The target is a FABP domain-containing protein from Macrostomum lignano: MANSELFGKWSSYRDENLEAVFTAMGVSWIGKKLGSKLNVSVSIEDASSGGSEEVQLSVKSLVLNTETRLPIDSIARWNGGTSTELNCLACWEDGKLVIHMGEAASAEELKRSGRKQVRELLDSGELLLTIIWDGITAKRWFRRD

The starting antibody Fv, numbered sequentially along each chain: VH: QVQLVQSGAEVKKPGSSVKVSCKASGGSSSSLAVSWVRQAPGQGLEWMGSIDASEGYLNYAQKFQGRVTITADESTSTAYMELSSLRSEDTAVYYCARVYFIAADHWGQGTLVTVSS VL: DIQMTQSPSSVSASVGDRVTITCRASQGVGFFLNWYQQKPGKAPKLLIYAVDTLESGVPSRFSGSGSGTDFTLTISSLQPEDFATYYCQQLLFNFTFGQGTKVEIK

Predicted structure:
Amino acid sequence: MANSELFGKWSSYRDENLEAVFTAMGVSWIGKKLGSKLNVSVSIEDASSGGSEEVQLSVKSLVLNTETRLPIDSIARWNGGTSTELNCLACWEDGKLVIHMGEAASAEELKRSGRKQVRELLDSGELLLTIIWDGITAKRWFRRD
Amino acid sequence: QVQLVQSGAEVKKPGSSVKVSCKASGGSSSSLAVSWVRQAPGQGLEWMGSIDASEGYLNYAQKFQGRVTITADESTSTAYMELSSLRSEDTAVYYCARVYFIAADHWGQGTLVTVSS
Amino acid sequence: DIQMTQSPSSVSASVGDRVTITCRASQGVGFFLNWYQQKPGKAPKLLIYAVDTLESGVPSRFSGSGSGTDFTLTISSLQPEDFATYYCQQLLFNFTFGQGTKVEIK
């Protein structure tokens, strides 16, 4: 069980460059216009069972609710906020939850894809989500509920 | 009351281009957001692309990327769709529709484009 | 692009029948889901936007519901003017229509 400090419920209050990443990820201009002005709630939960380590990520907003389970250190299919499912590899790296995404079938190539989400606990006790997508970086700050 | 009036029917040869106009009237003229949707005979609706001229947004469906050009002139409240390298399967009725809030709430009358040799 | 699948492709029904049309998205689209009605030779007409909100002038026999990936259009008591083709549309990831559902006289 890595890094229980990230587990919990979180509410967004600030973002940076989110529209650019939404565009790169295929969100329509109507979706960006209406969706980018809404705060979201997320939960990160330990979903491990039977010796298999997993996390559950849930996102709730007025306009969209999602839930997914991602195995740790194993490749799974997930859209990650895009219009297409990708190969995804969720890892604990230096206390951060890092999810690498792409078309490659190997873990090593996924880690070099240039597409990832990084969730980390800041010294302030806040959660920072960093999204890196083909040279575009966006950030979202959350407070614990 | 919002109305959208499209240019008239056209007959085109394969390999040529067509440009369809869509003039909006009767609403606020401060912004113009339009989707272009086509319908081949006996087929469903197929989105081609959309523009929001006041915000500078423009999206094309992947299928039409490279062949479609959508523009707008806010001073005349007119949107345009140009489709190039026409083929027989481009025969369809082409609609413009005003996008307001979250939906295409008003539609033009449609423009039949027939592509035949 | 996201796939929108309507079911059934067609339905034969009588005046007064309850008609249910479903629309499934290949992934969640939130409230970015609309329904349109199209009669032969006419432009589509907006019926319902944001999943369940009736457009002005649309009779109350039409209703929409659903969430996530599964959405439903219901006509509670079919009228002669309701024989038409119905389309769902998502607009969170570009703009994608379902393939349509034709409602025909039995």

All structures and binding effects described here are computed predictions, not measurements.

## Design 1: heavy I51Y, heavy Y57F and light F93N

This variant has lower predicted affinity than the starting design, our first reference. Originally, heavy Tyr57 rests against target Trp29, heavy Ile51 grazes it, and light Phe93 lies against target Val27, Gly81, Thr82 and Ser83. The variant cannot be placed reliably on the target, and no single substitution can be blamed.

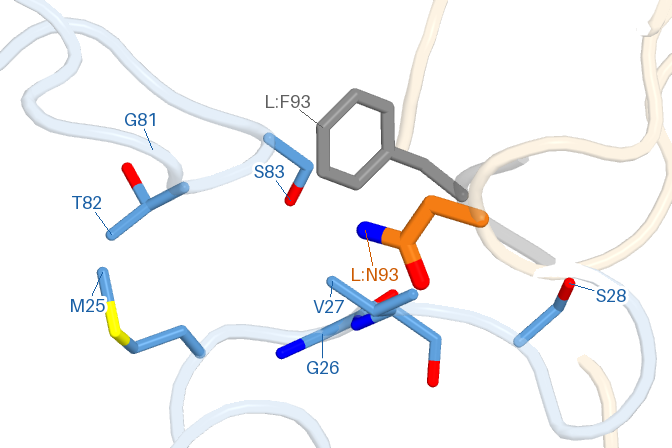
Light F93N, overlaid on the earlier pose near target Val27 and Gly81 to Ser83, with the old side chain gray, the new one orange and the target blue. Here and below, any dashes link polar atoms that lie close in one sampled model; the text follows the consensus of the predictions, so the two can differ.

## Design 2: light F93Q

With light F93Q alone, affinity will probably decrease. The binding pose again becomes uncertain. A flexible, polar glutamine seems a poor replacement for a flat ring that spans two target loops.

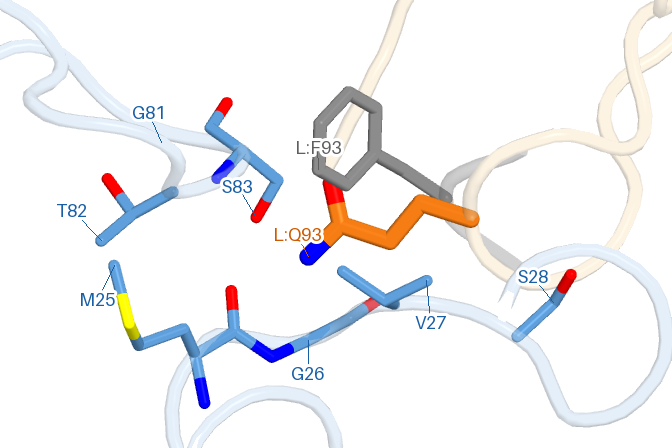
Light F93Q, overlaid on the earlier pose near target Val27 and Gly81 to Ser83.

## Design 3: light F31A

I'd call light F31A neutral for predicted binding. Alanine still touches target Val63 but loses the backbone hydrogen bond that Phe31 makes with it. Elsewhere, light Gln27 lets go of target Asn79, while heavy Asp52 gains a salt bridge to target Lys33. These shifts may cancel out, and the reference stays.

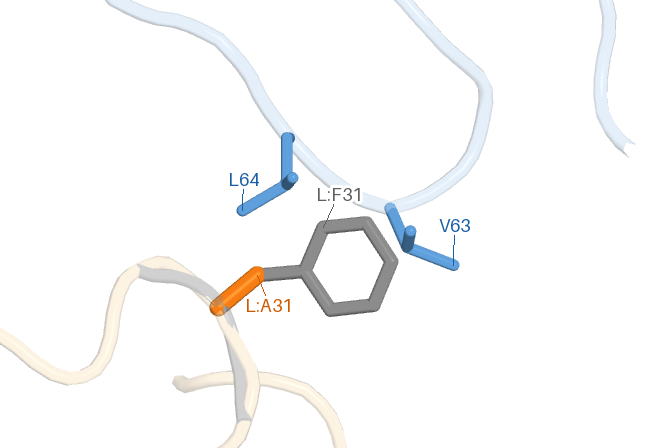
Light F31A beside target Val63 and Leu64, with the old binder overlaid on the new pose.

## Design 4: light L91F

Light L91F leaves the antibody a weaker predicted binder. Leu91, in CDR-L3, touches target Ile30 and hydrogen bonds through its backbone to target Ser28. With phenylalanine no dependable pose emerges, perhaps because the ring needs more room than this spot offers.

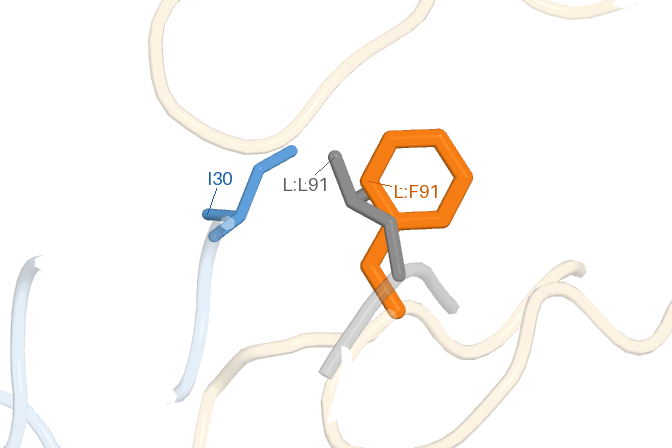
Light L91F beside target Ile30.

## Design 5: light F95Y

Introduced into the reference, light F95Y is a setback for modelled binding. Phe95 sits against Trp29 and Ile30 in a target helix, whereas the tyrosine variant has no clear pose. The added hydroxyl may be hard to accommodate against these nonpolar side chains.

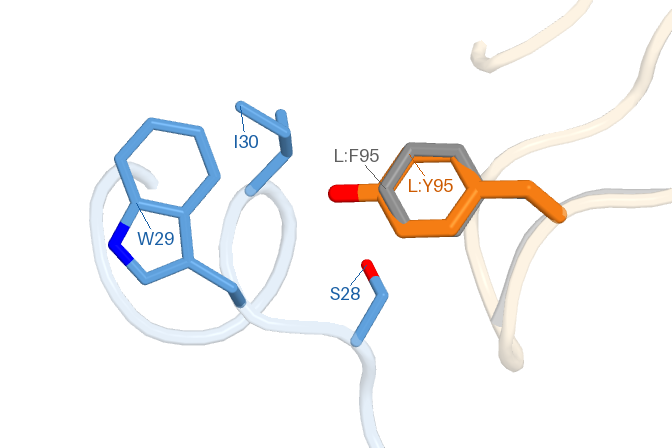
Light F95Y near target Ser28, Trp29 and Ile30.

## Design 6: light F31I

Once light F31I is introduced, the antibody is predicted to bind far more tightly, and this becomes the reference. Like phenylalanine, isoleucine touches target Val63 and forms a backbone hydrogen bond with it, so the contacts alone don't explain the gain. A compact, branched side chain may fit this loop better than a ring while offering more nonpolar surface than alanine.

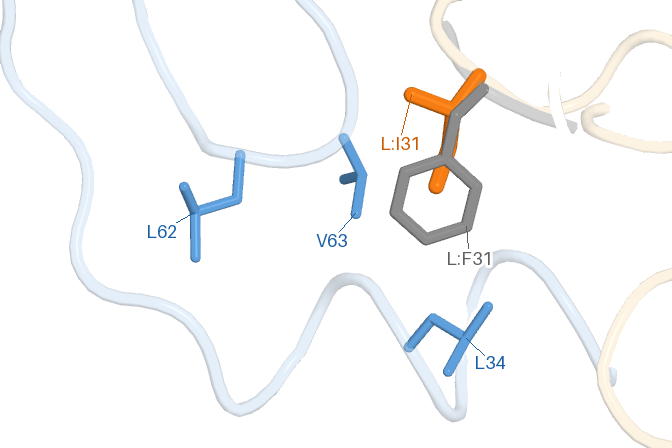
Light F31I near target Leu34, Leu62 and Val63.

## Design 7: light L91N

Predicted affinity is higher with light L91N, which joins Ile31 in the new reference. Asparagine keeps both the backbone hydrogen bond to target Ser28 and the contact with target Ile30. No new interaction accounts for the improvement, though the position evidently accepts a polar group of roughly leucine's size.

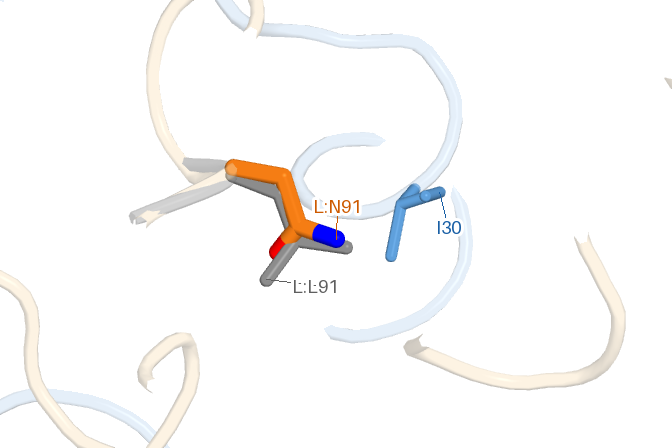
Light L91N beside target Ile30.

## Design 8: light L92M

With light L92M, affinity will probably fall sharply. Methionine preserves the backbone hydrogen bonds to target Ser28 but loses leucine's contact with target Leu64. Around target Trp29, heavy Ala33 gains contact and heavy Ser50 loses it. Both side chains are hydrophobic, so leucine's branched shape is likely what matters.

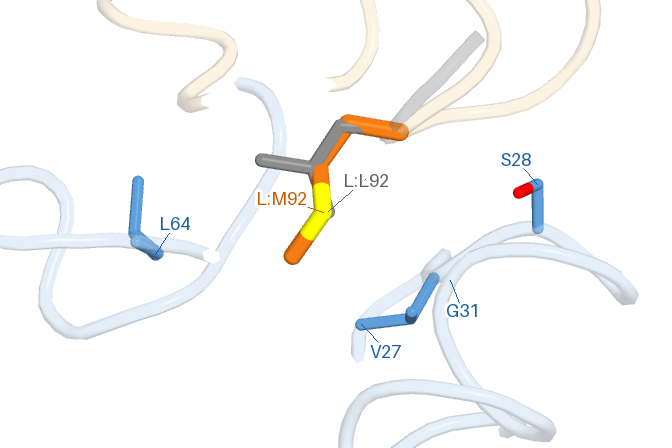
Light L92M among target Val27, Ser28, Gly31 and Leu64.

## Design 9: heavy S54G, heavy L58I and light I31F

I'd call this trio a heavy loser for predicted binding. Neither heavy position has steady contact with the target, before or after. The restored light Phe31 keeps the interactions with target Val63 and adds contact with target Leu62, while light Phe95 loses target Trp29 and light Gln27 loses its hydrogen bond to target Ser83. Given design 6, the reversal at light 31 is the main suspect, although it is not isolated here.

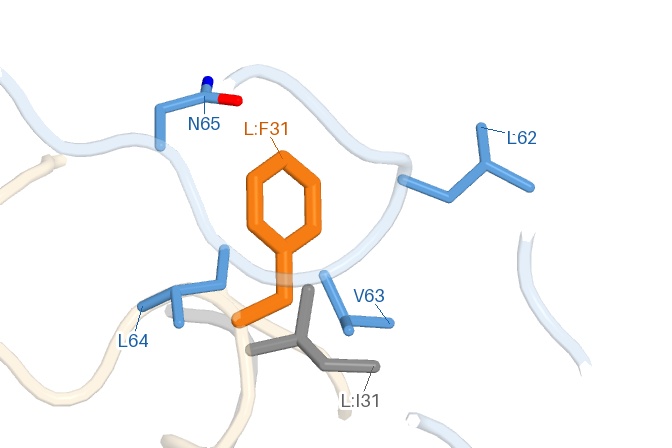
Light I31F along target Leu62 to Asn65.

## Design 10: light N91F

Light N91F leaves the antibody a much weaker binder in the prediction. Phenylalanine retains asparagine's interactions with target Ser28 and Ile30, but light Phe95 loses target Ile30 and heavy Ile102 loses target Leu34. As in design 4, the ring may be too bulky, here apparently disturbing other contacts with the helix.

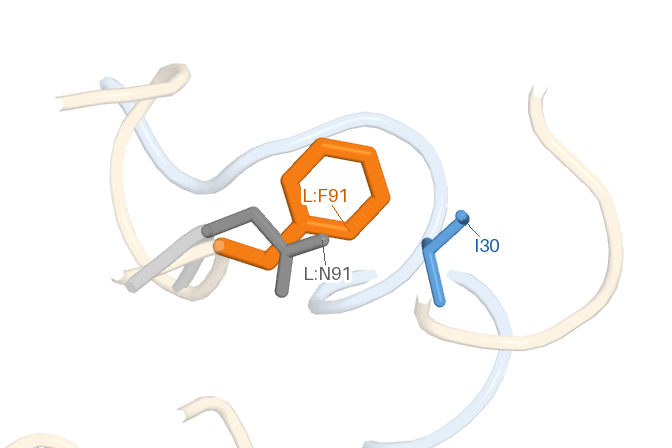
Light N91F beside target Ile30.

## Design 11: light F95H

In this reference, light F95H is a neutral change for computed binding and is not kept. Histidine only brushes target Trp29 and Ile30, where phenylalanine makes full contact. Close packing here therefore looks dispensable: a smaller polar ring is tolerated, although the larger tyrosine was not.

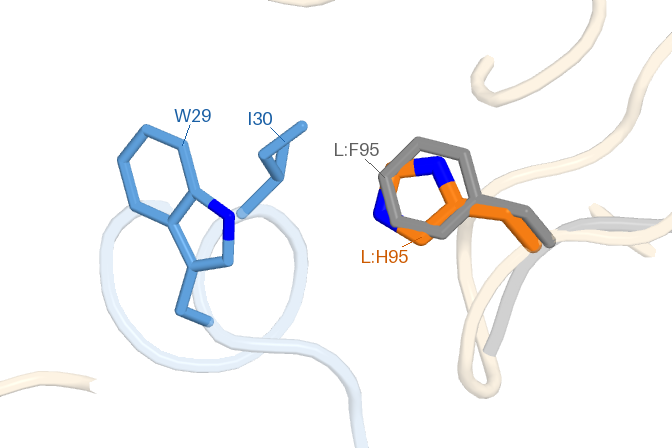
Light F95H near target Trp29 and Ile30.

## Design 12: heavy L58I

Once heavy L58I is introduced, modelled binding is neither tighter nor weaker, so the reference stands. Neither side chain steadily contacts the target. Neighboring heavy Tyr57 gains a hydrogen bond to target Glu19, while light Phe95 slips off target Trp29. This substitution alone seems unlikely to explain the drop in design 9.

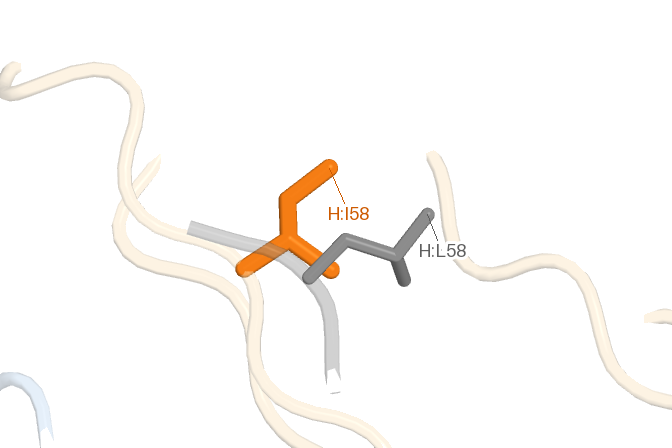
Heavy L58I, with no target residue close enough to draw.

## Design 13: light F93V

The light F93V variant has far lower predicted affinity. In the reference, Phe93 covers target Gly26, Val27 and Gly81 to Ser83; with valine, the pose is unresolved. Taken with the glutamine result, this suggests that the site needs a broad ring, and that hydrophobicity alone is not enough.

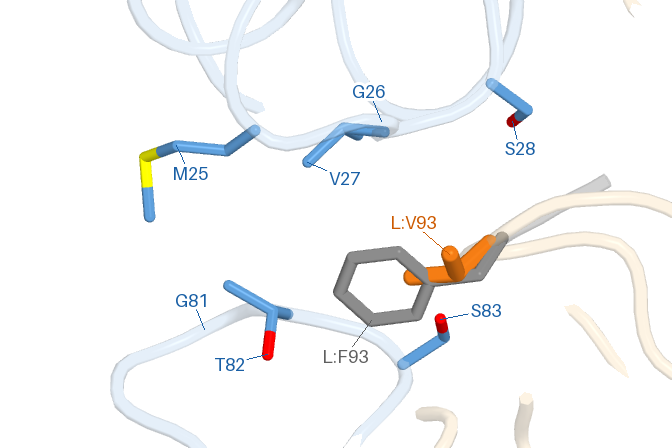
Light F93V near target Gly26, Val27 and Gly81 to Ser83.

## Design 14: heavy V99I

With heavy V99I, affinity will probably stay put. Both side chains nestle against target Trp29 and Ile30 from CDR-H3. The extra carbon seems to fit without adding anything useful, and the reference keeps valine.

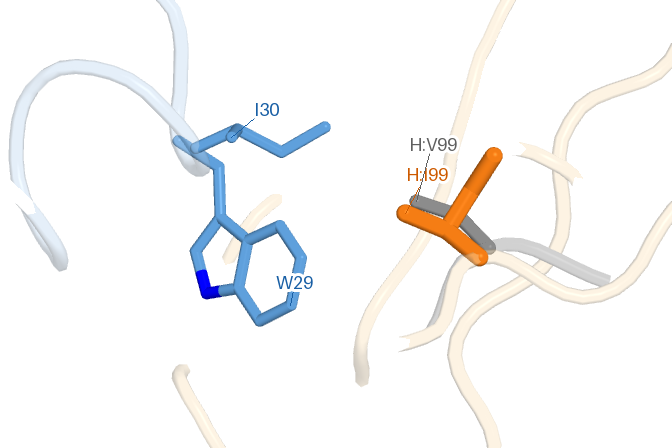
Heavy V99I against target Trp29 and Ile30.

## Design 15: heavy V99I, light V29I and light N91R

I'd expect this combination to lose a great deal of affinity. In the reference, heavy Val99 meets target Trp29 and Ile30, light Val29 skims target Leu64, and light Asn91 engages target Ser28 and Ile30. The variant yields no trustworthy pose. Since heavy V99I is neutral alone, suspicion falls on the light substitutions. A long, charged arginine could crowd position 91, but V29I may also contribute.

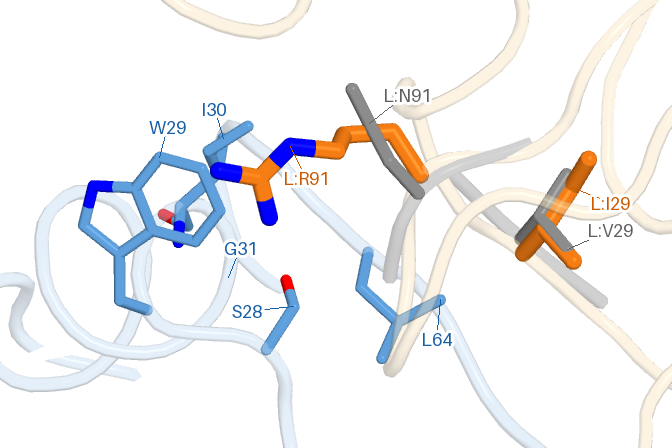
Light N91R and V29I, overlaid on the earlier pose near target Ser28 to Gly31 and Leu64.

## Design 16: heavy Y100K, light N94D and light F95H

Together, these substitutions leave the antibody a stronger predicted binder, and all are kept. Heavy 100 has no steady target contact as either residue. Light Asp94 grazes target Gly26, as asparagine did, but no longer target Ser28. Light His95 trades firm contact with target Trp29 and Ile30 for a slight touch on Ser28 and Ile30.

Elsewhere, heavy Tyr57 gains a hydrogen bond to target Glu19, heavy Asn59 gains one to the backbone of target Trp29, and heavy Ala33 meets that tryptophan. Light Asn91 loses contact with target Ile30. The gain may come from this resettling, but it cannot be credited to any one substitution, and F95H alone was neutral.

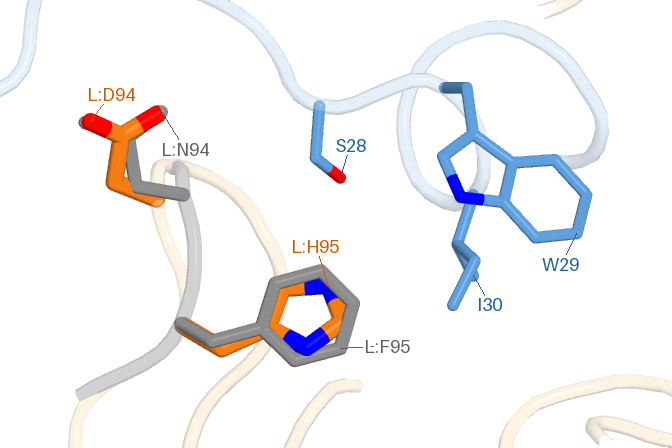
Light F95H and N94D near target Ser28, Trp29 and Ile30.

## What this target wants

Design 16 is the best overall, with a confidently modelled interface and far better predicted binding than the start. It carries heavy Y100K and light F31I, L91N, N94D and F95H.

Its sequence is: VH: QVQLVQSGAEVKKPGSSVKVSCKASGGSSSSLAVSWVRQAPGQGLEWMGSIDASEGYLNYAQKFQGRVTITADESTSTAYMELSSLRSEDTAVYYCARVKFIAADHWGQGTLVTVSS VL: DIQMTQSPSSVSASVGDRVTITCRASQGVGIFLNWYQQKPGKAPKLLIYAVDTLESGVPSRFSGSGSGTDFTLTISSLQPEDFATYYCQQNLFDHTFGQGTKVEIK

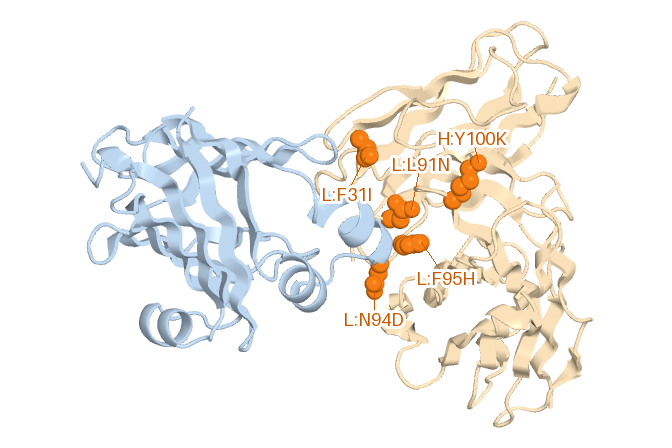
The final complex, with the target pale blue, the binder pale orange and side chains that differ from the start as orange spheres.

The predictions favor a largely hydrophobic grip on the target helix bearing Trp29, Ile30 and Leu34. Heavy Ala33, Ser50, Asp52, Tyr57, Asn59 and Val99 surround Trp29, while heavy Phe101, heavy Ile102 and light Phe32 cover Leu34. Polar links join heavy Asp52 to target Lys33, heavy Tyr57 to target Glu19, and light Gln27 to target Thr82. Most of these binder positions were never varied alone.

The clearest predicted preferences are in the light chain: branched isoleucine at 31 against target Val63, compact asparagine at 91 and leucine at 92 with their backbones bonded to target Ser28, and phenylalanine at 93 across two target loops. Leu92 also supplies contact with target Leu64. Light 95 accepts phenylalanine or histidine, and heavy 99 accepts valine or isoleucine.

On the same chain, the predictions argue against bulk at 91, methionine at 92, losing the ring at 93, tyrosine at 95 and a return to phenylalanine at 31. Side chains that match the available shape appear to matter more than added hydrophobic surface.